Q: The target is an EF_0831/AHA_3912 family protein, with this sequence: MDATKRSTQTVIVSGKGNKKNEAFASALNDVSKKVLKETTEVLIRIEPKEVTIRQAKEQVYTEKFLFFFFPRKRVIYHVELAVEVEIQAIAVEEVDFLTETIKEPNAVVVPFLSKRGV

The starting minibinder is: NDEEDKITAADIAIQVEAAEIMIKKGQLNKNDEFIYELLQERKEDAEELLKKSKNKEIRKAARYLLYKIEEIIQ

The two are predicted to dock like this:
Amino acid sequence: MDATKRSTQTVIVSGKGNKKNEAFASALNDVSKKVLKETTEVLIRIEPKEVTIRQAKEQVYTEKFLFFFFPRKRVIYHVELAVEVEIQAIAVEEVDFLTETIKEPNAVVVPFLSKRGV
Amino acid sequence: NDEEDKITAADIAIQVEAAEIMIKKGQLNKNDEFIYELLQERKEDAEELLKKSKNKEIRKAARYLLYKIEEIIQ
């Protein structure tokens, strides 16, 4: 079998926005970033397997800017998710490299050195 | 560039697949306005990816994502 491996991890991600979809999208966009920070492997696929909403809240406040006679209601949505992902990666460190000793990769061949029979 | 587009496609896929999981588990209602909005925005992102990318694998991924999104919405 090749050096492909599958692993499972859970990442905690959060996001916020002025709309619920933005908060969820922001959180979910953080999944790939968190997976990439924790690995030196070459990633092939990040597949969500389970999603748990840890927190979903709506923060409401009144903004009295510019038109203080007509205050405006503002909303910020915040979500925190636990996302279990299956990661497909190439385990580069498990690949056996053949060791060979060579001259410099881009060495210039000097004729008198070649004639010494090396 | 193609590397940015691959990351974009992966992030669209994660959002669509996560939304599908939450809908199937009953954590989200597919008739909920915000889920519909999330999926419609990801559909627009996938359509934009399909329009701008000349990479055949990225275009194939974008077409698959469009199909998947329509399946969920229907």

A: All structures and binding effects here are model predictions, so experiments might show something different.

Q: The first design is D11N/I21V. On the binder's first helix, Asp11 hydrogen-bonds to target Ser32, and Ile21 rests against target Pro48 and Lys49. What happens?

A: The pair is predicted to boost binding, and this design becomes the incumbent, the one to build on. Asn11 keeps the Ser32 bond and adds contact with target Asn29. The shorter Val21 reaches only Lys49, and binder Met22 loses contact with target Phe24. A neutral amide may suit the polar patch better than a charge, but neither change is tested alone.

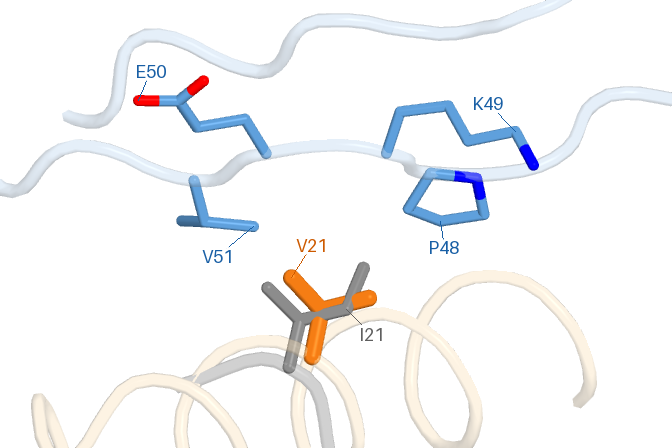
I21V beside target Pro48, Lys49, Glu50 and Val51, with the old side chain gray, the new one orange and target residues blue. Dashes in these pictures mark polar contacts in a single prediction; the description keeps to bonds found in a majority of the models.

Q: What about Q15R/E17D/Q27R? Binder Gln15 lies against target Ala25 and Leu28 and hydrogen-bonds to Asn29. Binder Glu17 forms a salt bridge with target Arg45 and touches Pro48, while Gln27, in a binder loop, bonds to the backbone of target Val51.

A: This is predicted to diminish binding sharply, so the incumbent stays. No reliable placement of the binder emerges. A long, charged arginine may fit poorly beside nonpolar Ala25 and Leu28, though any of the changes could contribute.

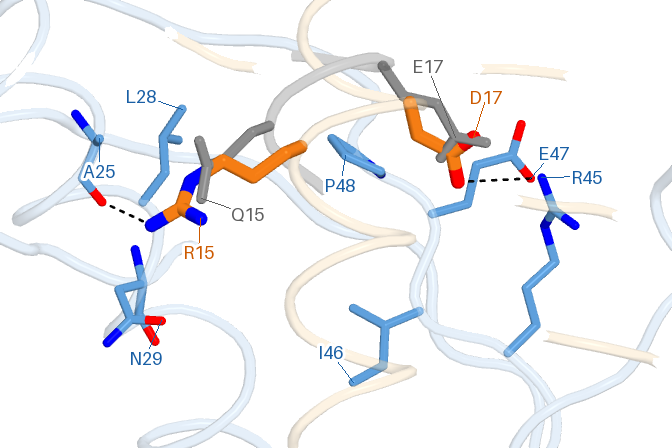
Q15R and E17D with target Ala25, Leu28, Asn29, Arg45 and Pro48.

Q: Q15I/V21N replaces that same Gln15, along with binder Val21, which touches target Lys49. How does it fare?

A: It is predicted to diminish binding greatly and is dropped. Ile15 still meets target Ala25 and Leu28 but cannot hydrogen-bond to Asn29, while binder Asn21 bonds to the backbone of Lys49. These contacts don't readily explain so large a loss.

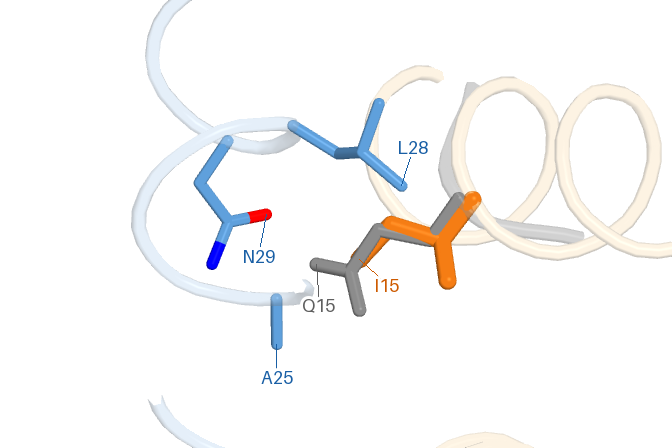
Q15I with target Ala25, Leu28 and Asn29.

Q: And I14N alone? Binder Ile14, in the first helix, nestles against target Val31, Ser32 and Ile46.

A: That single change is predicted to diminish binding severely, and Ile14 stays. The binder's position becomes uncertain. Val31 and Ile46 probably need a hydrophobic partner, since an amide buried there would give up water with little in return.

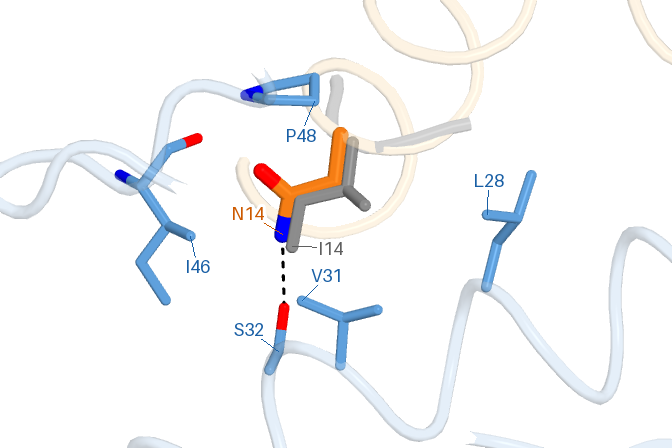
I14N among target Leu28, Val31, Ser32, Ile46 and Pro48.

Q: On the binder's second helix, Phe34 contacts target Lys20, Asn21 and Phe24. What does F34W do?

A: It is predicted to boost binding and joins the incumbent. Trp34 has the same partners, and binder Met22 regains its contact with Phe24. The larger ring likely covers this end of the target helix more fully.

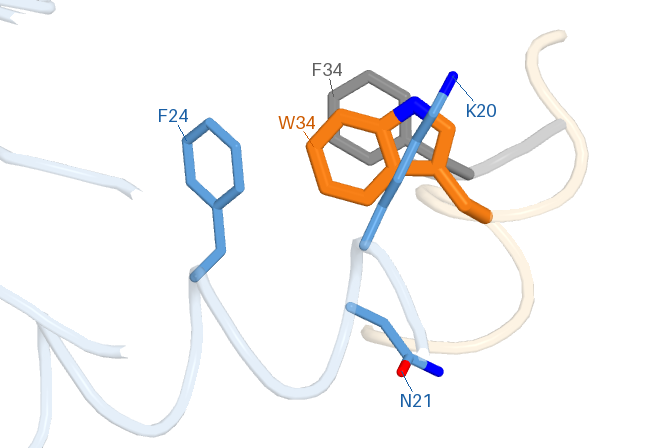
F34W with target Lys20, Asn21 and Phe24.

Q: Nearby, binder Glu37 only grazes target Asn21. Does E37D matter?

A: Predicted binding is about the same, so Glu37 remains. Asp37 also just brushes Asn21, which suggests that side-chain length matters little at this edge.

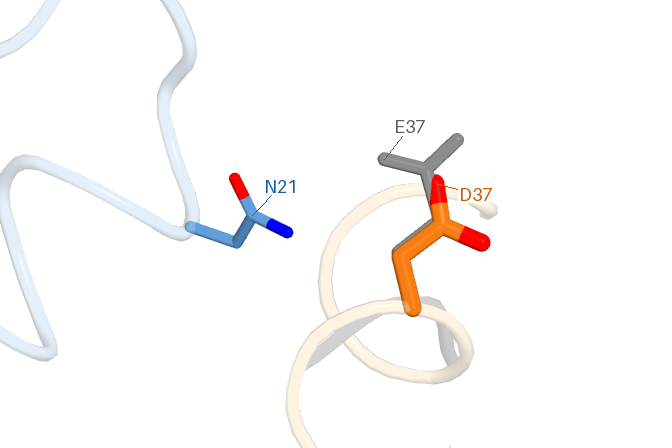
E37D beside target Asn21.

Q: In E4Y/I7V/Q15R, binder Glu4 and Ile7 have no lasting target contact, while Gln15 meets target Ala25, Leu28 and Asn29. What is the result?

A: The combination is predicted to diminish binding steeply and is discarded, with no dependable bound arrangement to inspect. Both designs containing Arg15 fare badly, which adds to the suspicion against it, although each carries other changes.

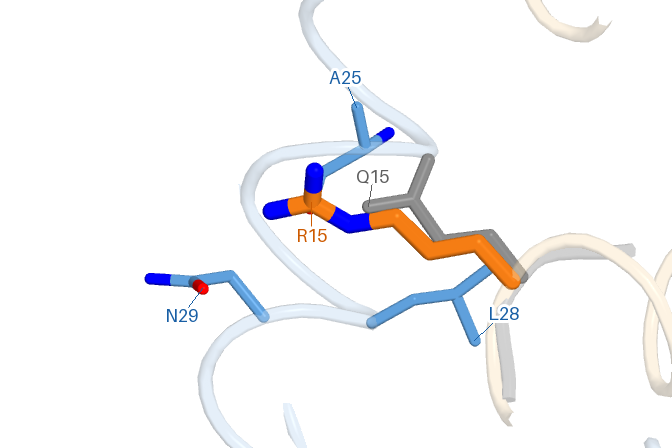
Q15R with target Ala25, Leu28 and Asn29.

Q: How about A10M/Q15I/A61E? Binder Gln15 has those same partners, and neither Ala10 in the first helix nor Ala61 in the third consistently touches the target.

A: This design is predicted to boost binding, and all three changes enter the incumbent. Met10 reaches target Ile46, Ile15 sits against Ala25 and Leu28, and Glu61 makes no regular contact. Binder Leu38 gains contact with target Ala25, while binder Lys25 loses its salt bridge to target Glu50.

Added hydrophobic contact plausibly outweighs the lost polar bonds, though no single change can take the credit. Since Ile15 is acceptable here, the earlier Q15I/V21N loss may stem from V21N or from that particular pairing.

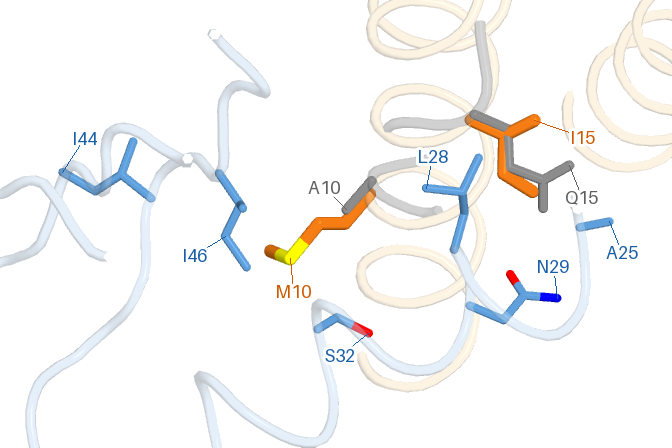
Q15I and A10M with target Ala25, Leu28, Asn29, Ser32, Ile44 and Ile46.

Q: Next is I15Q/M22K/L38F. Binder Ile15 touches target Ala25 and Leu28; binder Met22 lies among target Phe24, Val51 and Ile53; and binder Leu38 meets target Asn21 and Ala25. What follows?

A: The set is predicted to diminish binding, so the incumbent holds. Gln15 keeps both contacts and Phe38 adds Phe24. Lys22 touches Val51 and bonds to its backbone but leaves Phe24 and Ile53. Binder Gln27 loses its own bond to that backbone, while binder Lys25 again pairs with target Glu50. Putting a charge into methionine's hydrophobic niche is a plausible cause, though it is not isolated.

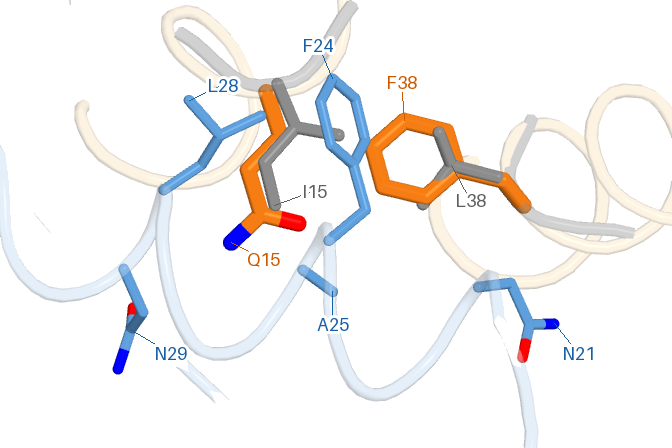
L38F and I15Q with target Asn21, Phe24, Ala25, Leu28 and Asn29.

Q: What of D2E/I15N? Binder Asp2 has no regular target partner, and Ile15 rests on target Ala25 and Leu28.

A: Binding is predicted to stay roughly level, and neither change is kept. Asn15 touches Leu28 and hydrogen-bonds to target Asn29, which binder Asn11 now contacts too. These polar gains may offset the lost contact with Ala25.

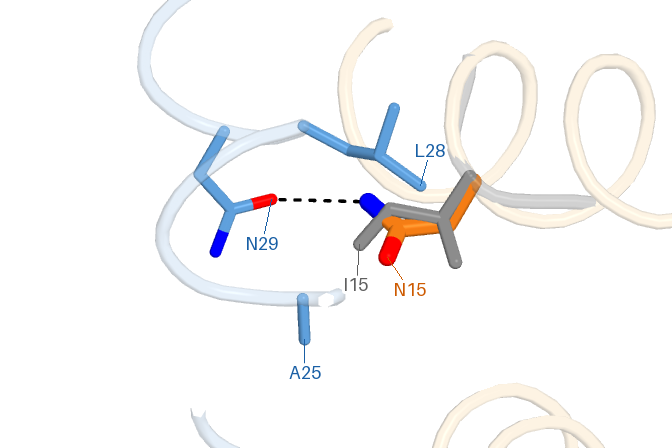
I15N with target Ala25, Leu28 and Asn29.

Q: W34T/L38H/R42V alters the binder's second helix. Trp34 covers target Lys20, Asn21 and Phe24, Leu38 meets Asn21 and Ala25, and Arg42 skims Ala25. How does it compare?

A: It is predicted to diminish binding heavily and is set aside. The complex is too uncertain to assign new contacts. Trading a broad ring for small threonine, and leucine for more polar histidine, probably strips away much of this helix's nonpolar contact.

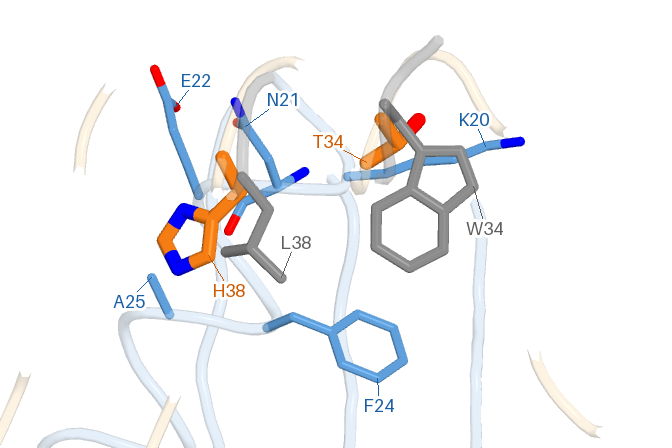
W34T and L38H, laid onto the earlier design's pose, with target Lys20, Asn21, Phe24 and Ala25.

Q: And I15T/E17A/L38I? Binder Ile15 and Leu38 share target Ala25 and also touch Leu28 and Asn21, respectively. Binder Glu17 pairs with target Arg45 and contacts Pro48.

A: Together they are predicted to diminish binding by a wide margin, leaving the incumbent in place. There is no trustworthy bound structure. Smaller or differently branched side chains might loosen the fit of both helices around Ala25, but the effects cannot be separated.

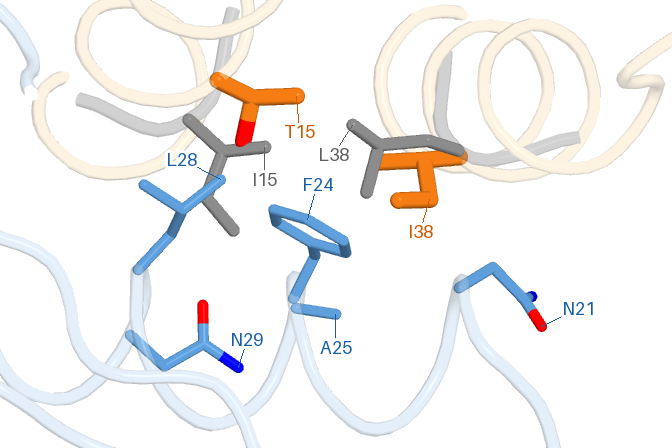
L38I and I15T with target Asn21, Phe24, Ala25, Leu28 and Asn29.

Q: D2V/E17I changes the binder's noncontacting Asp2, and Glu17 with its links to target Arg45 and Pro48. What happens?

A: Little shift in binding is predicted, so the incumbent stands. Val2 stays off the target, and Ile17 loses the salt bridge but keeps Pro48. The bridge may be worth little, as is common when water competes for the charges.

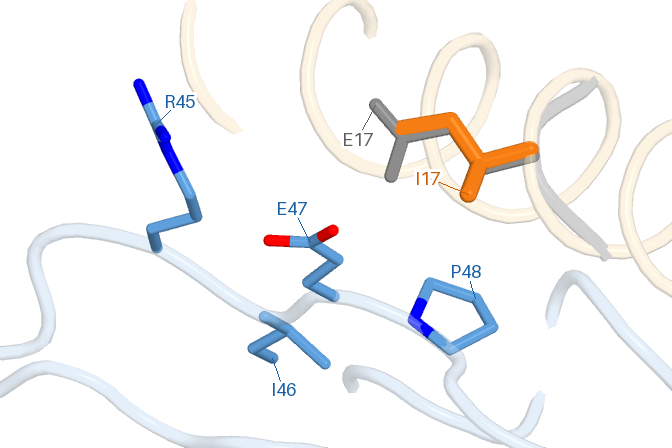
E17I with target Arg45, Ile46, Glu47 and Pro48.

Q: What if E17D alone shortens that side chain facing target Arg45 and Pro48, keeping its charge?

A: Predicted binding is essentially unchanged, and Glu17 is retained. Asp17 touches Pro48 without bridging to Arg45, which is more direct evidence that the bridge is dispensable. It also points to the arginines as the likelier trouble in Q15R/E17D/Q27R.

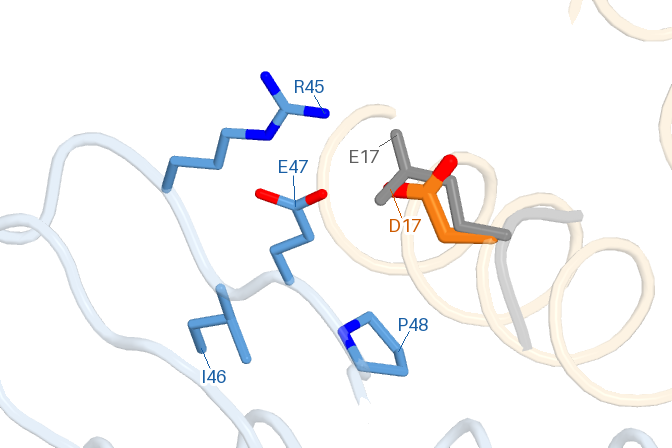
E17D with target Arg45, Ile46, Glu47 and Pro48.

Q: In E3A/E41D, binder Glu3 has no persistent target contact, while Glu41 in the second helix hydrogen-bonds to target Asn21. Is there an effect?

A: The design is predicted to bind about as well as the incumbent and is not adopted. Ala3 gains no partner, and Asp41 keeps the bond, so the shorter acid apparently reaches far enough.

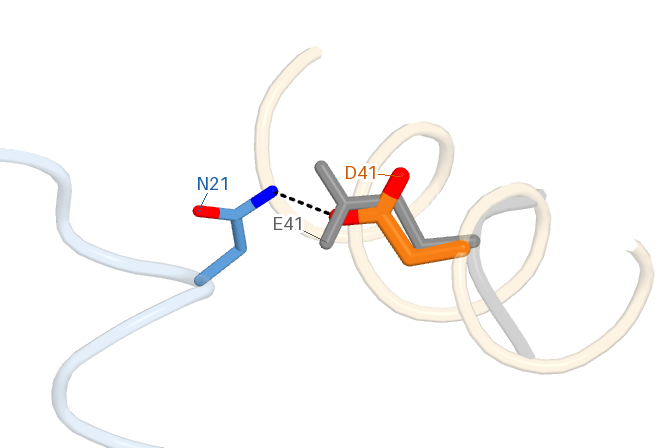
E41D beside target Asn21.

Q: How does D2E/E17L/E41Q do? Binder Asp2 lacks a target partner, Glu17 meets target Arg45 and Pro48, and Glu41 bonds to target Asn21.

A: Binding is predicted to hold about steady, and the incumbent stays. Leu17 keeps only Pro48, neither Glu2 nor Gln41 engages the target, and binder Val21 picks up contact with target Lys49. Both polar links seem expendable, although the added contact may compensate a little.

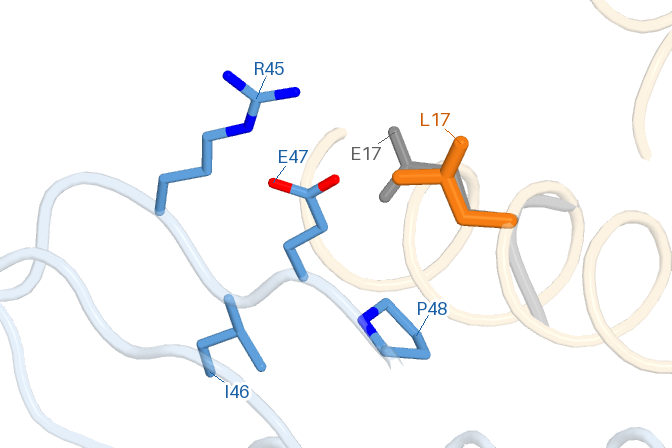
E17L with target Arg45, Ile46, Glu47 and Pro48.

Q: Which design is best overall?

A: It is the incumbent carrying A10M/D11N/Q15I/I21V/F34W/A61E. This set is predicted to boost binding greatly over the start, with a confidently modelled interface. Its sequence is: NDEEDKITAMNIAIIVEAAEVMIKKGQLNKNDEWIYELLQERKEDAEELLKKSKNKEIRKEARYLLYKIEEIIQ

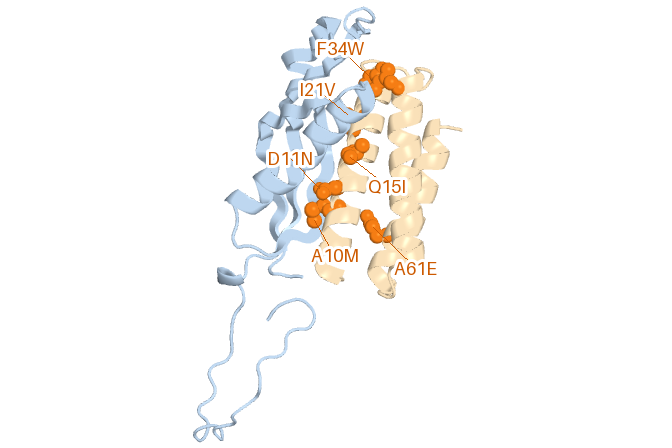
The whole final complex, with the target pale blue, the binder pale orange and side chains that differ from the start as orange spheres.

Q: So what does this target want from a binder?

A: The predictions favor a hydrophobic face spanning the target's helix and neighboring strand. On the binder's first helix, that means Met10 and Ile14 against target Ile46, with Ile14 also on Val31; small Ala18 between target Leu28 and Pro48; and Met22 among target Phe24, Val51 and Ile53. On the second helix, they favor a large aromatic, Trp34, over target Lys20, Asn21 and Phe24, with nonpolar Leu38 alongside.

Binder position 15 accepts isoleucine or a neutral amide. Binder Asn11 and Gln27 supply hydrogen bonds to target Ser32 and the Val51 backbone, while positions 17 and 41 tolerate losing their polar links.

The clearest thing to avoid is a polar residue such as asparagine at binder position 14. With less certainty, because they come with other changes, the predictions also disfavor arginine at 15, asparagine at 21, lysine at 22, and smaller or more polar residues at 34 and 38.